# Mutations in a minibinder against a DUF86 domain-containing protein

A helical surface that mixes charged, polar and nonpolar side chains poses a chemical problem: a binder must cover the nonpolar groups while supplying partners for the polar groups it screens from water. The target here was a DUF86 domain-containing protein from a Deltaproteobacteria bacterium, and the binder had 67 residues. All structures and binding outcomes came from a prediction model, not from measurement.

Target sequence: MKPTAQNLLEATLQDLHSLEGGLRRSYELCLPVVNKSSLQPEDDDTIETLTSRYARTIDRLVRKMFRTLDAFELETSGSLLDVVLRAEKRGLISSSEQVRLMTELRNEIVHDYTHSNLEDLFSDVMEYTPAVFEILEKTQGHAQKLLDKIPPMSA

Starting binder: DDDDEDELIEFLQEHRPEVNRFIKEIINDDDEMFDELVDALKTAPNPEALLEALKRLMERYRARRAQ

The predicted pose of the binder on its target:
Amino acid sequence: MKPTAQNLLEATLQDLHSLEGGLRRSYELCLPVVNKSSLQPEDDDTIETLTSRYARTIDRLVRKMFRTLDAFELETSGSLLDVVLRAEKRGLISSSEQVRLMTELRNEIVHDYTHSNLEDLFSDVMEYTPAVFEILEKTQGHAQKLLDKIPPMSA
Amino acid sequence: DDDDEDELIEFLQEHRPEVNRFIKEIINDDDEMFDELVDALKTAPNPEALLEALKRLMERYRARRAQ
């Protein structure tokens, strides 16, 4: 066991927990917006906040948290696909295809976002976000089990 | 080998606020250093090597901030 890996896992877990809180708040604020026949300017702000938080959460989950779990468990380095397949093997995600679609939506949000595609992005983010919460719950539980097996370090 | 691990633990304890801040900041702001830290965790052959890698990364981070 490497003490520095423990520090990284603890910090990444705390970051992910904070991101989950923000994402959940934005998701809940967007639930009544889904049913509106006409969007107001403040609805656009709420939707943009949700999509931004979704994209940040996916990035931290896949690029940071899953890689941290690999390093903590001494897994071989590999492609992003290998990281996702290991997360699937750990039971954190339903399938690598699910995460691929989530990541593609994140890429659209970051690189292709326009006001003209806002409704499509919003619809996709609202559709995918419940599964993201499930993955976050499983990932945080797995990380906590790993931390529980070693003496805790102060925050 | 126990001596090498003790030195790493002492550094982490002595510099806890600085190490914690460094880790949190590279998670958010520096994908390259995050990747380098992860690589060092996977490949360092012993605690002394890991400590040296950590010190080098933290020194580079401090130098970047000074600019």

Each variant was made from the working design, the best so far, and compared with it. Mutations always refer to the binder. The starting design could not be placed reliably on the target.

## Binder helices 1 and 2

F34→W, in helix 2, loosened the predicted grip on the target. Neither the phenylalanine design nor the bulkier tryptophan variant had a reliable pose, so contacts could not explain the loss.

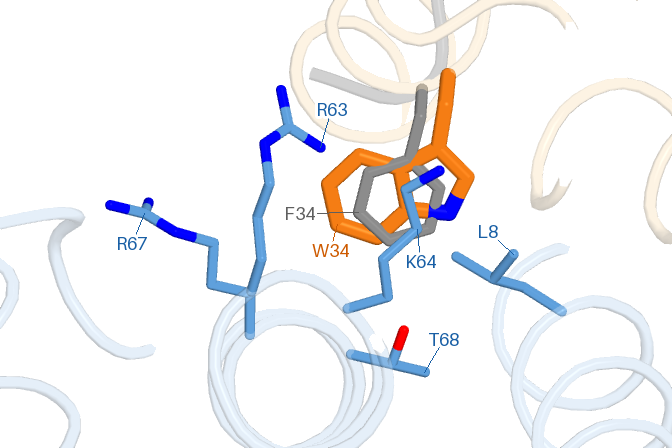
F34→W with target L8, R63, K64, R67 and T68; close-ups show the old side chain in gray, the new in orange and target residues in blue. In every panel, a dashed line is a polar contact in that particular model; the text follows the consensus of the predictions, so the two can differ.

K24→A, in helix 1, roughly tied with the working design in predicted binding. Removing the long, positive side chain left the pose unresolved, and K24 was retained.

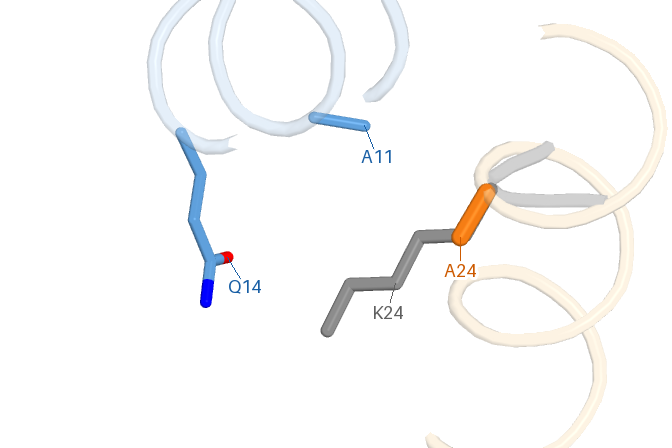
K24→A with target A11 and Q14.

The V38→A variant lost predicted strength against the working design. Alanine offers less nonpolar surface on helix 2, but with no dependable pose the cause remained unknown.

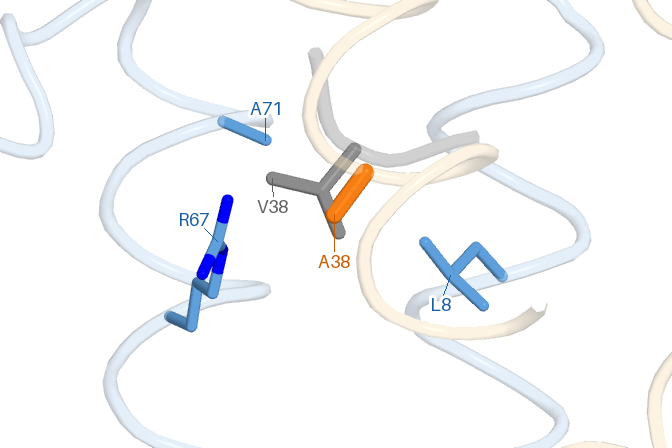
V38→A with target L8, R67 and A71.

Predicted binding after L41→F was weaker. An aromatic ring replaced a branched aliphatic chain in helix 2, again without a placement that could account for the result.

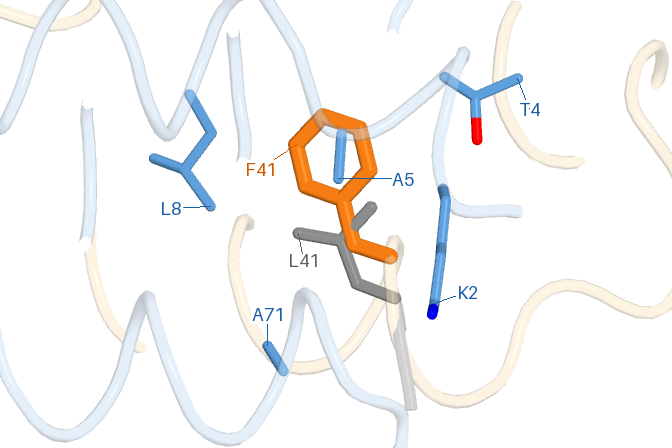
L41→F with target K2, T4, A5, L8 and A71.

The variant combining I9→L and K24→R was predicted to be about as good a binder as the working design. These conservative helix 1 mutations left the placement uncertain and were not kept.

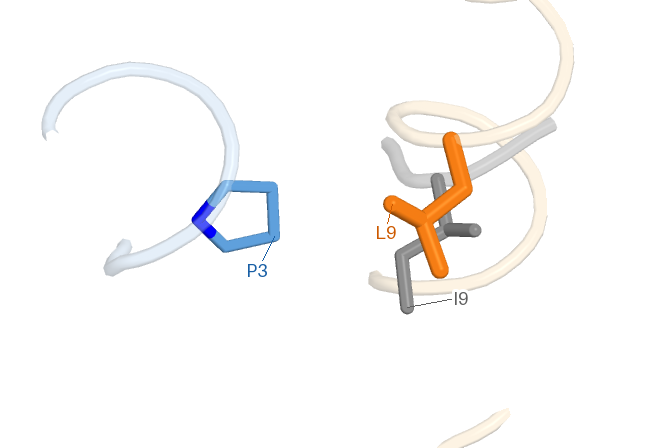
I9→L with target P3.

## Binder helix 3 and its neighbouring helices

L50→E, in helix 3, greatly tightened the predicted grip, and this variant became the working design. A well-defined pose appeared, with E50 lying against target K2 and T4 and hydrogen-bonding to both the side chain and backbone of T4. A carboxylate plausibly suits this spot, where a target helix begins near a lysine, because it can accept hydrogen bonds that leucine cannot.

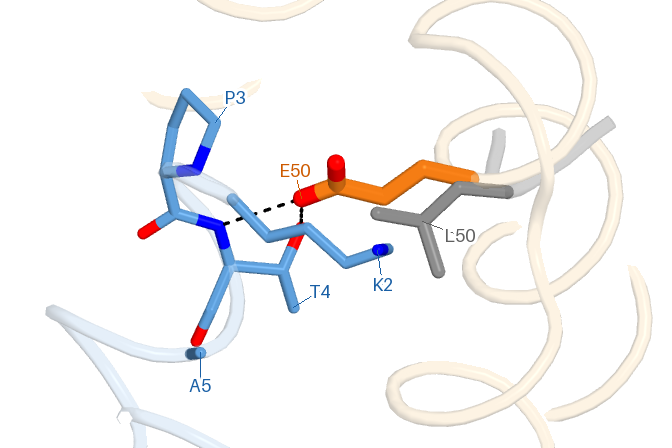
L50→E with target K2, P3, T4 and A5.

For L54→Y, also in helix 3, the predicted advantage lay heavily with the working design. L54 had rested against target T4, whereas the tyrosine variant had no reliable pose. The larger ring may not have fitted there.

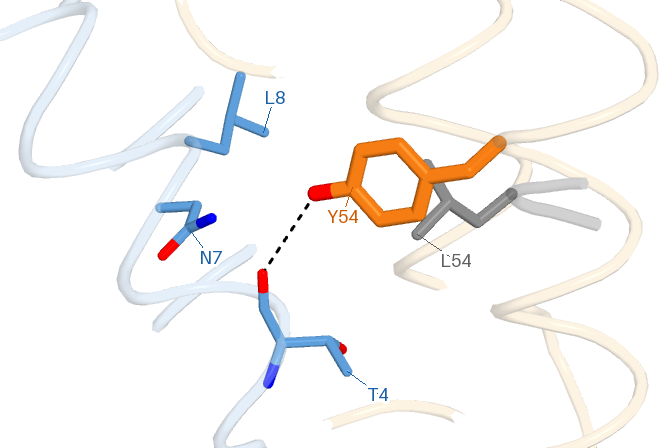
L54→Y with target T4, N7 and L8.

The variant carrying L12→N in helix 1 and D31→Y in helix 2 lost much of its predicted strength, along with its defined pose. L12 had contacted target P3 and M153. D31 had formed salt bridges with target R63 and K64, despite the like charge of target D59 nearby. Losing either the nonpolar contact or the charge pairing could have been responsible.

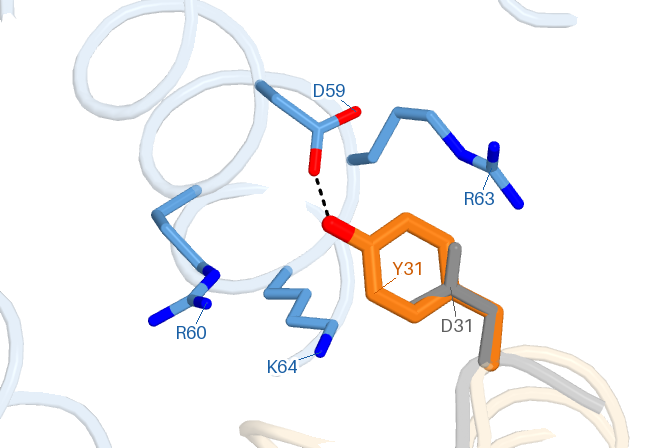
D31→Y with target D59, R60, R63 and K64.

Predicted binding after E50→P was far weaker, and the placement became uncertain. Proline cannot reproduce glutamate's side-chain hydrogen bonds to target T4 and may also have distorted helix 3.

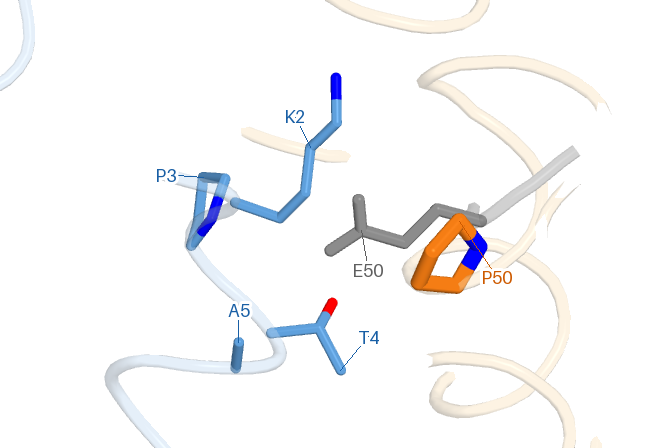
E50→P with target K2, P3, T4 and A5.

## The helix 1 face and positions 42 and 50

The I27→R variant was predicted to be a much weaker binder than the working design. I27, in helix 1, had nestled against target L8, A11, T12 and D15, with a backbone hydrogen bond to target K64. With arginine there was no dependable pose, suggesting that a long, charged chain suited this partly nonpolar patch poorly, even with D15 close by.

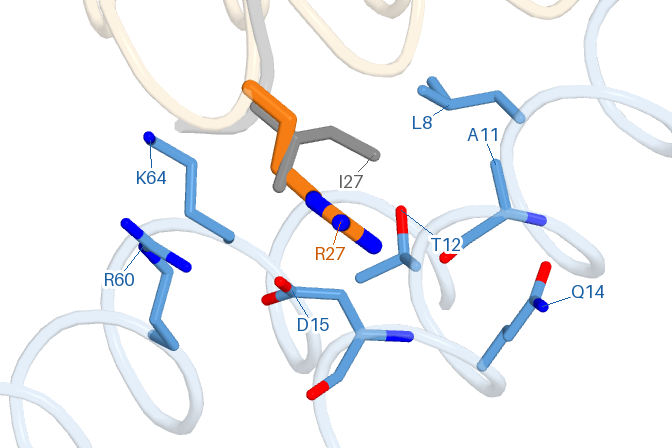
I27→R, with the variant laid onto the earlier design's pose, beside target L8, A11, T12, Q14, D15, R60 and K64.

Together, K42→R and E50→K sharply loosened the predicted grip. K42, in helix 2, had touched target D70 and A71, and E50 had engaged target K2 and T4, but the variant could not be placed reliably. Charge reversal beside target K2 was a plausible cause, although the effect of R42 was not tested separately.

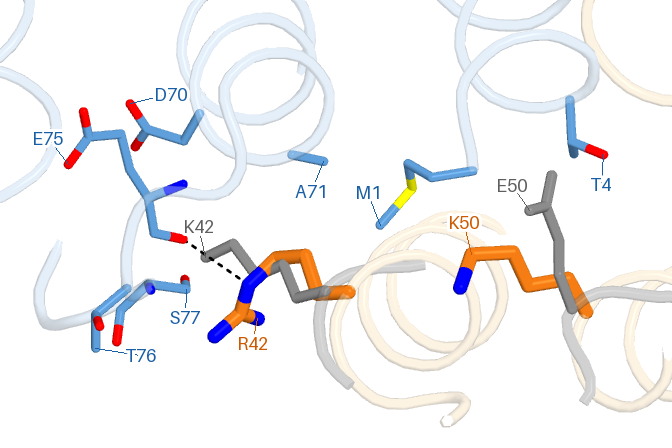
K42→R and E50→K with target M1, T4, D70, A71, E75, T76 and S77.

E50→Q alone left the working design with a large predicted advantage. Glutamine preserved the hydrogen bonds and packing with target T4 but lost contact with target K2. Binder L41 also lost its packing against K2, and binder I9 its contact with target M153. Since a neutral side chain of similar shape was insufficient, the negative charge probably mattered, consistent with the results for leucine, proline and lysine.

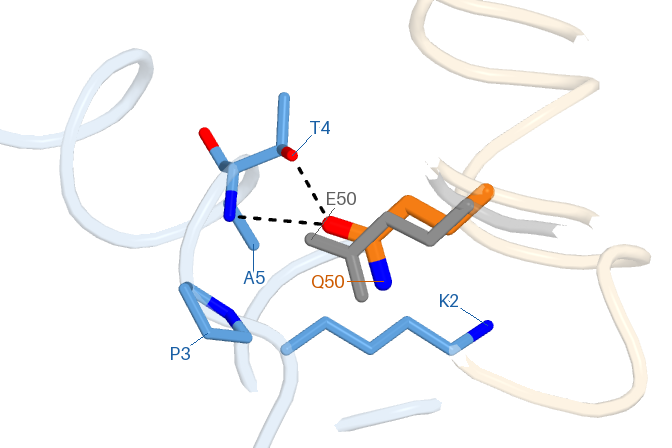
E50→Q with target K2, P3, T4 and A5.

The K42→Q variant gained predicted strength and became the working design. Glutamine kept the contact with target A71, gave up D70, and formed hydrogen bonds to the target loop at S77 and the backbone of E75. Those bonds apparently outweighed the lost contacts, which included that between binder I9 and target M153.

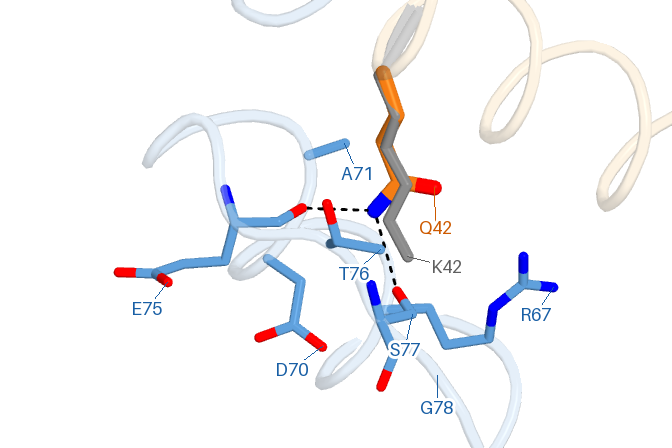
K42→Q with target R67, D70, A71, E75, T76, S77 and G78.

## The central patch and its polar rim

Predicted binding after I23→A, in helix 1, was about the same. Isoleucine had packed against target N7 and L8, whereas alanine only grazed these and A11. Binder N20 gained a hydrogen bond to target N7, perhaps compensating, while binder L41 lost its packing against target K2. I23 was retained.

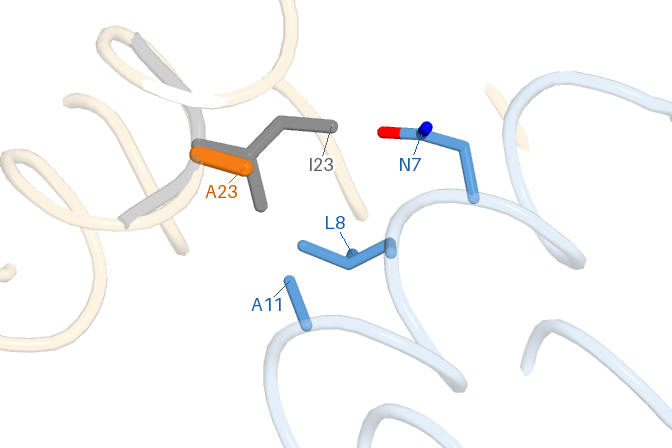
I23→A with target N7, L8 and A11.

The F34→R variant was predicted to be a far weaker binder, and its pose was unresolved. F34 had lain against target L8 and K64. Arginine probably covered the leucine poorly and brought positive charge toward the lysine. The earlier loss with tryptophan, though in a design without a defined pose, suggested that size mattered as well.

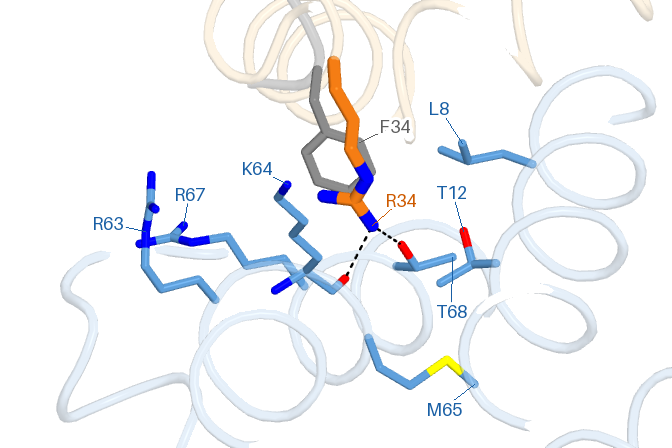
F34→R with target L8, T12, R63, K64, M65, R67 and T68.

N28→Q in helix 1, combined with A44→T in the loop after helix 2, tightened the predicted grip, and both entered the working design. The longer amide at position 28 exchanged a hydrogen bond to target R60 for one to target D15. T44 kept alanine's backbone hydrogen bond to target K2. Elsewhere, binder I9 gained contact with target P3, while binder Q13 and I27 lost contact with target M153 and R60, respectively. The improvement could not be assigned to either mutation alone.

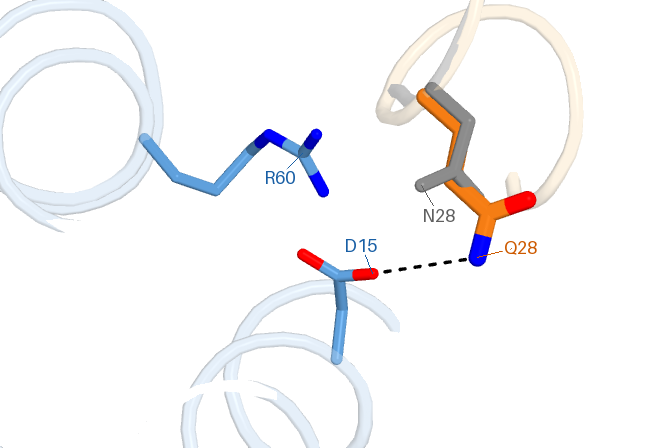
N28→Q with target D15 and R60.

With I27→Q, the predicted advantage went to the working design by a wide margin. Glutamine touched and hydrogen-bonded to target T12 but lost isoleucine's contacts with target L8, A11, D15 and K64. Binder Q28 also lost its bond to D15. As with arginine, a polar side chain appeared unable to replace the nonpolar packing at this position.

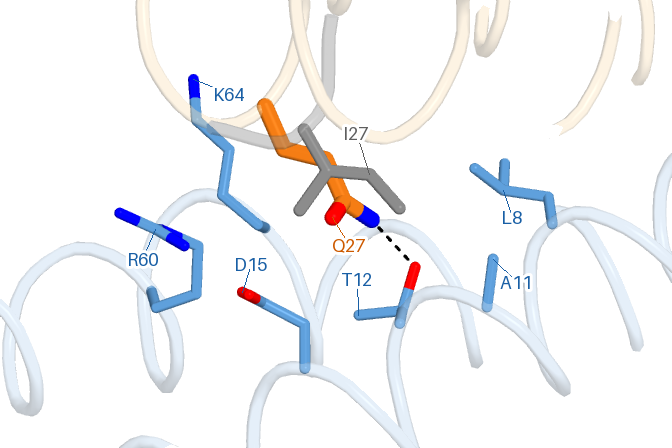
I27→Q with target L8, A11, T12, D15, R60 and K64.

## The final interface

The best design carried L50→E, K42→Q, N28→Q and A44→T. It had a well-defined modelled interface and was predicted to bind far better than the starting design.

Final binder: DDDDEDELIEFLQEHRPEVNRFIKEIIQDDDEMFDELVDALQTTPNPEAELEALKRLMERYRARRAQ

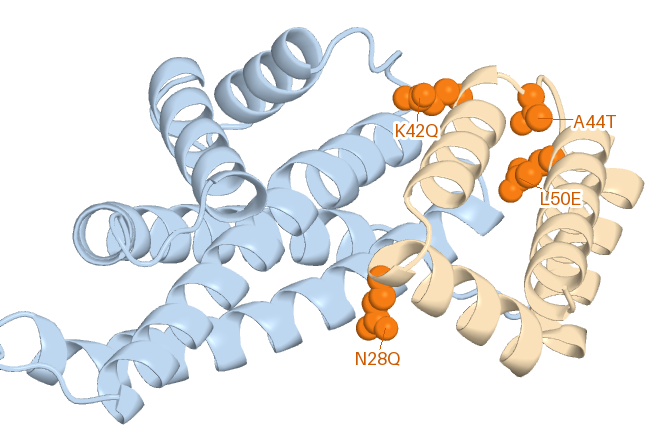
The final complex, with the target in pale blue, the binder in pale orange and side chains that differ from the start as orange spheres.

The predictions favored glutamate at binder position 50, against target K2 and T4, with leucine at 54 alongside. They also favored nonpolar cover for target L8, chiefly isoleucine at 27 and phenylalanine at 34. Binder I23 and L37 joined this patch, although position 23 tolerated alanine. Binder L41 lay against target K2, T4 and A5, and binder L8, I9 and L12 gathered around target P3.

At the rim, the predictions favored glutamine at 42 for hydrogen bonding to the target loop. Binder Q28 bonded to target D15, binder D31 paired with target R63 and K64, and binder D35 with target R67, though none of these three was tested alone. The models argued against losing the negative charge at 50, placing polar or charged side chains at 27, introducing arginine at 34, and fitting larger aromatic groups at 34, 41 or 54.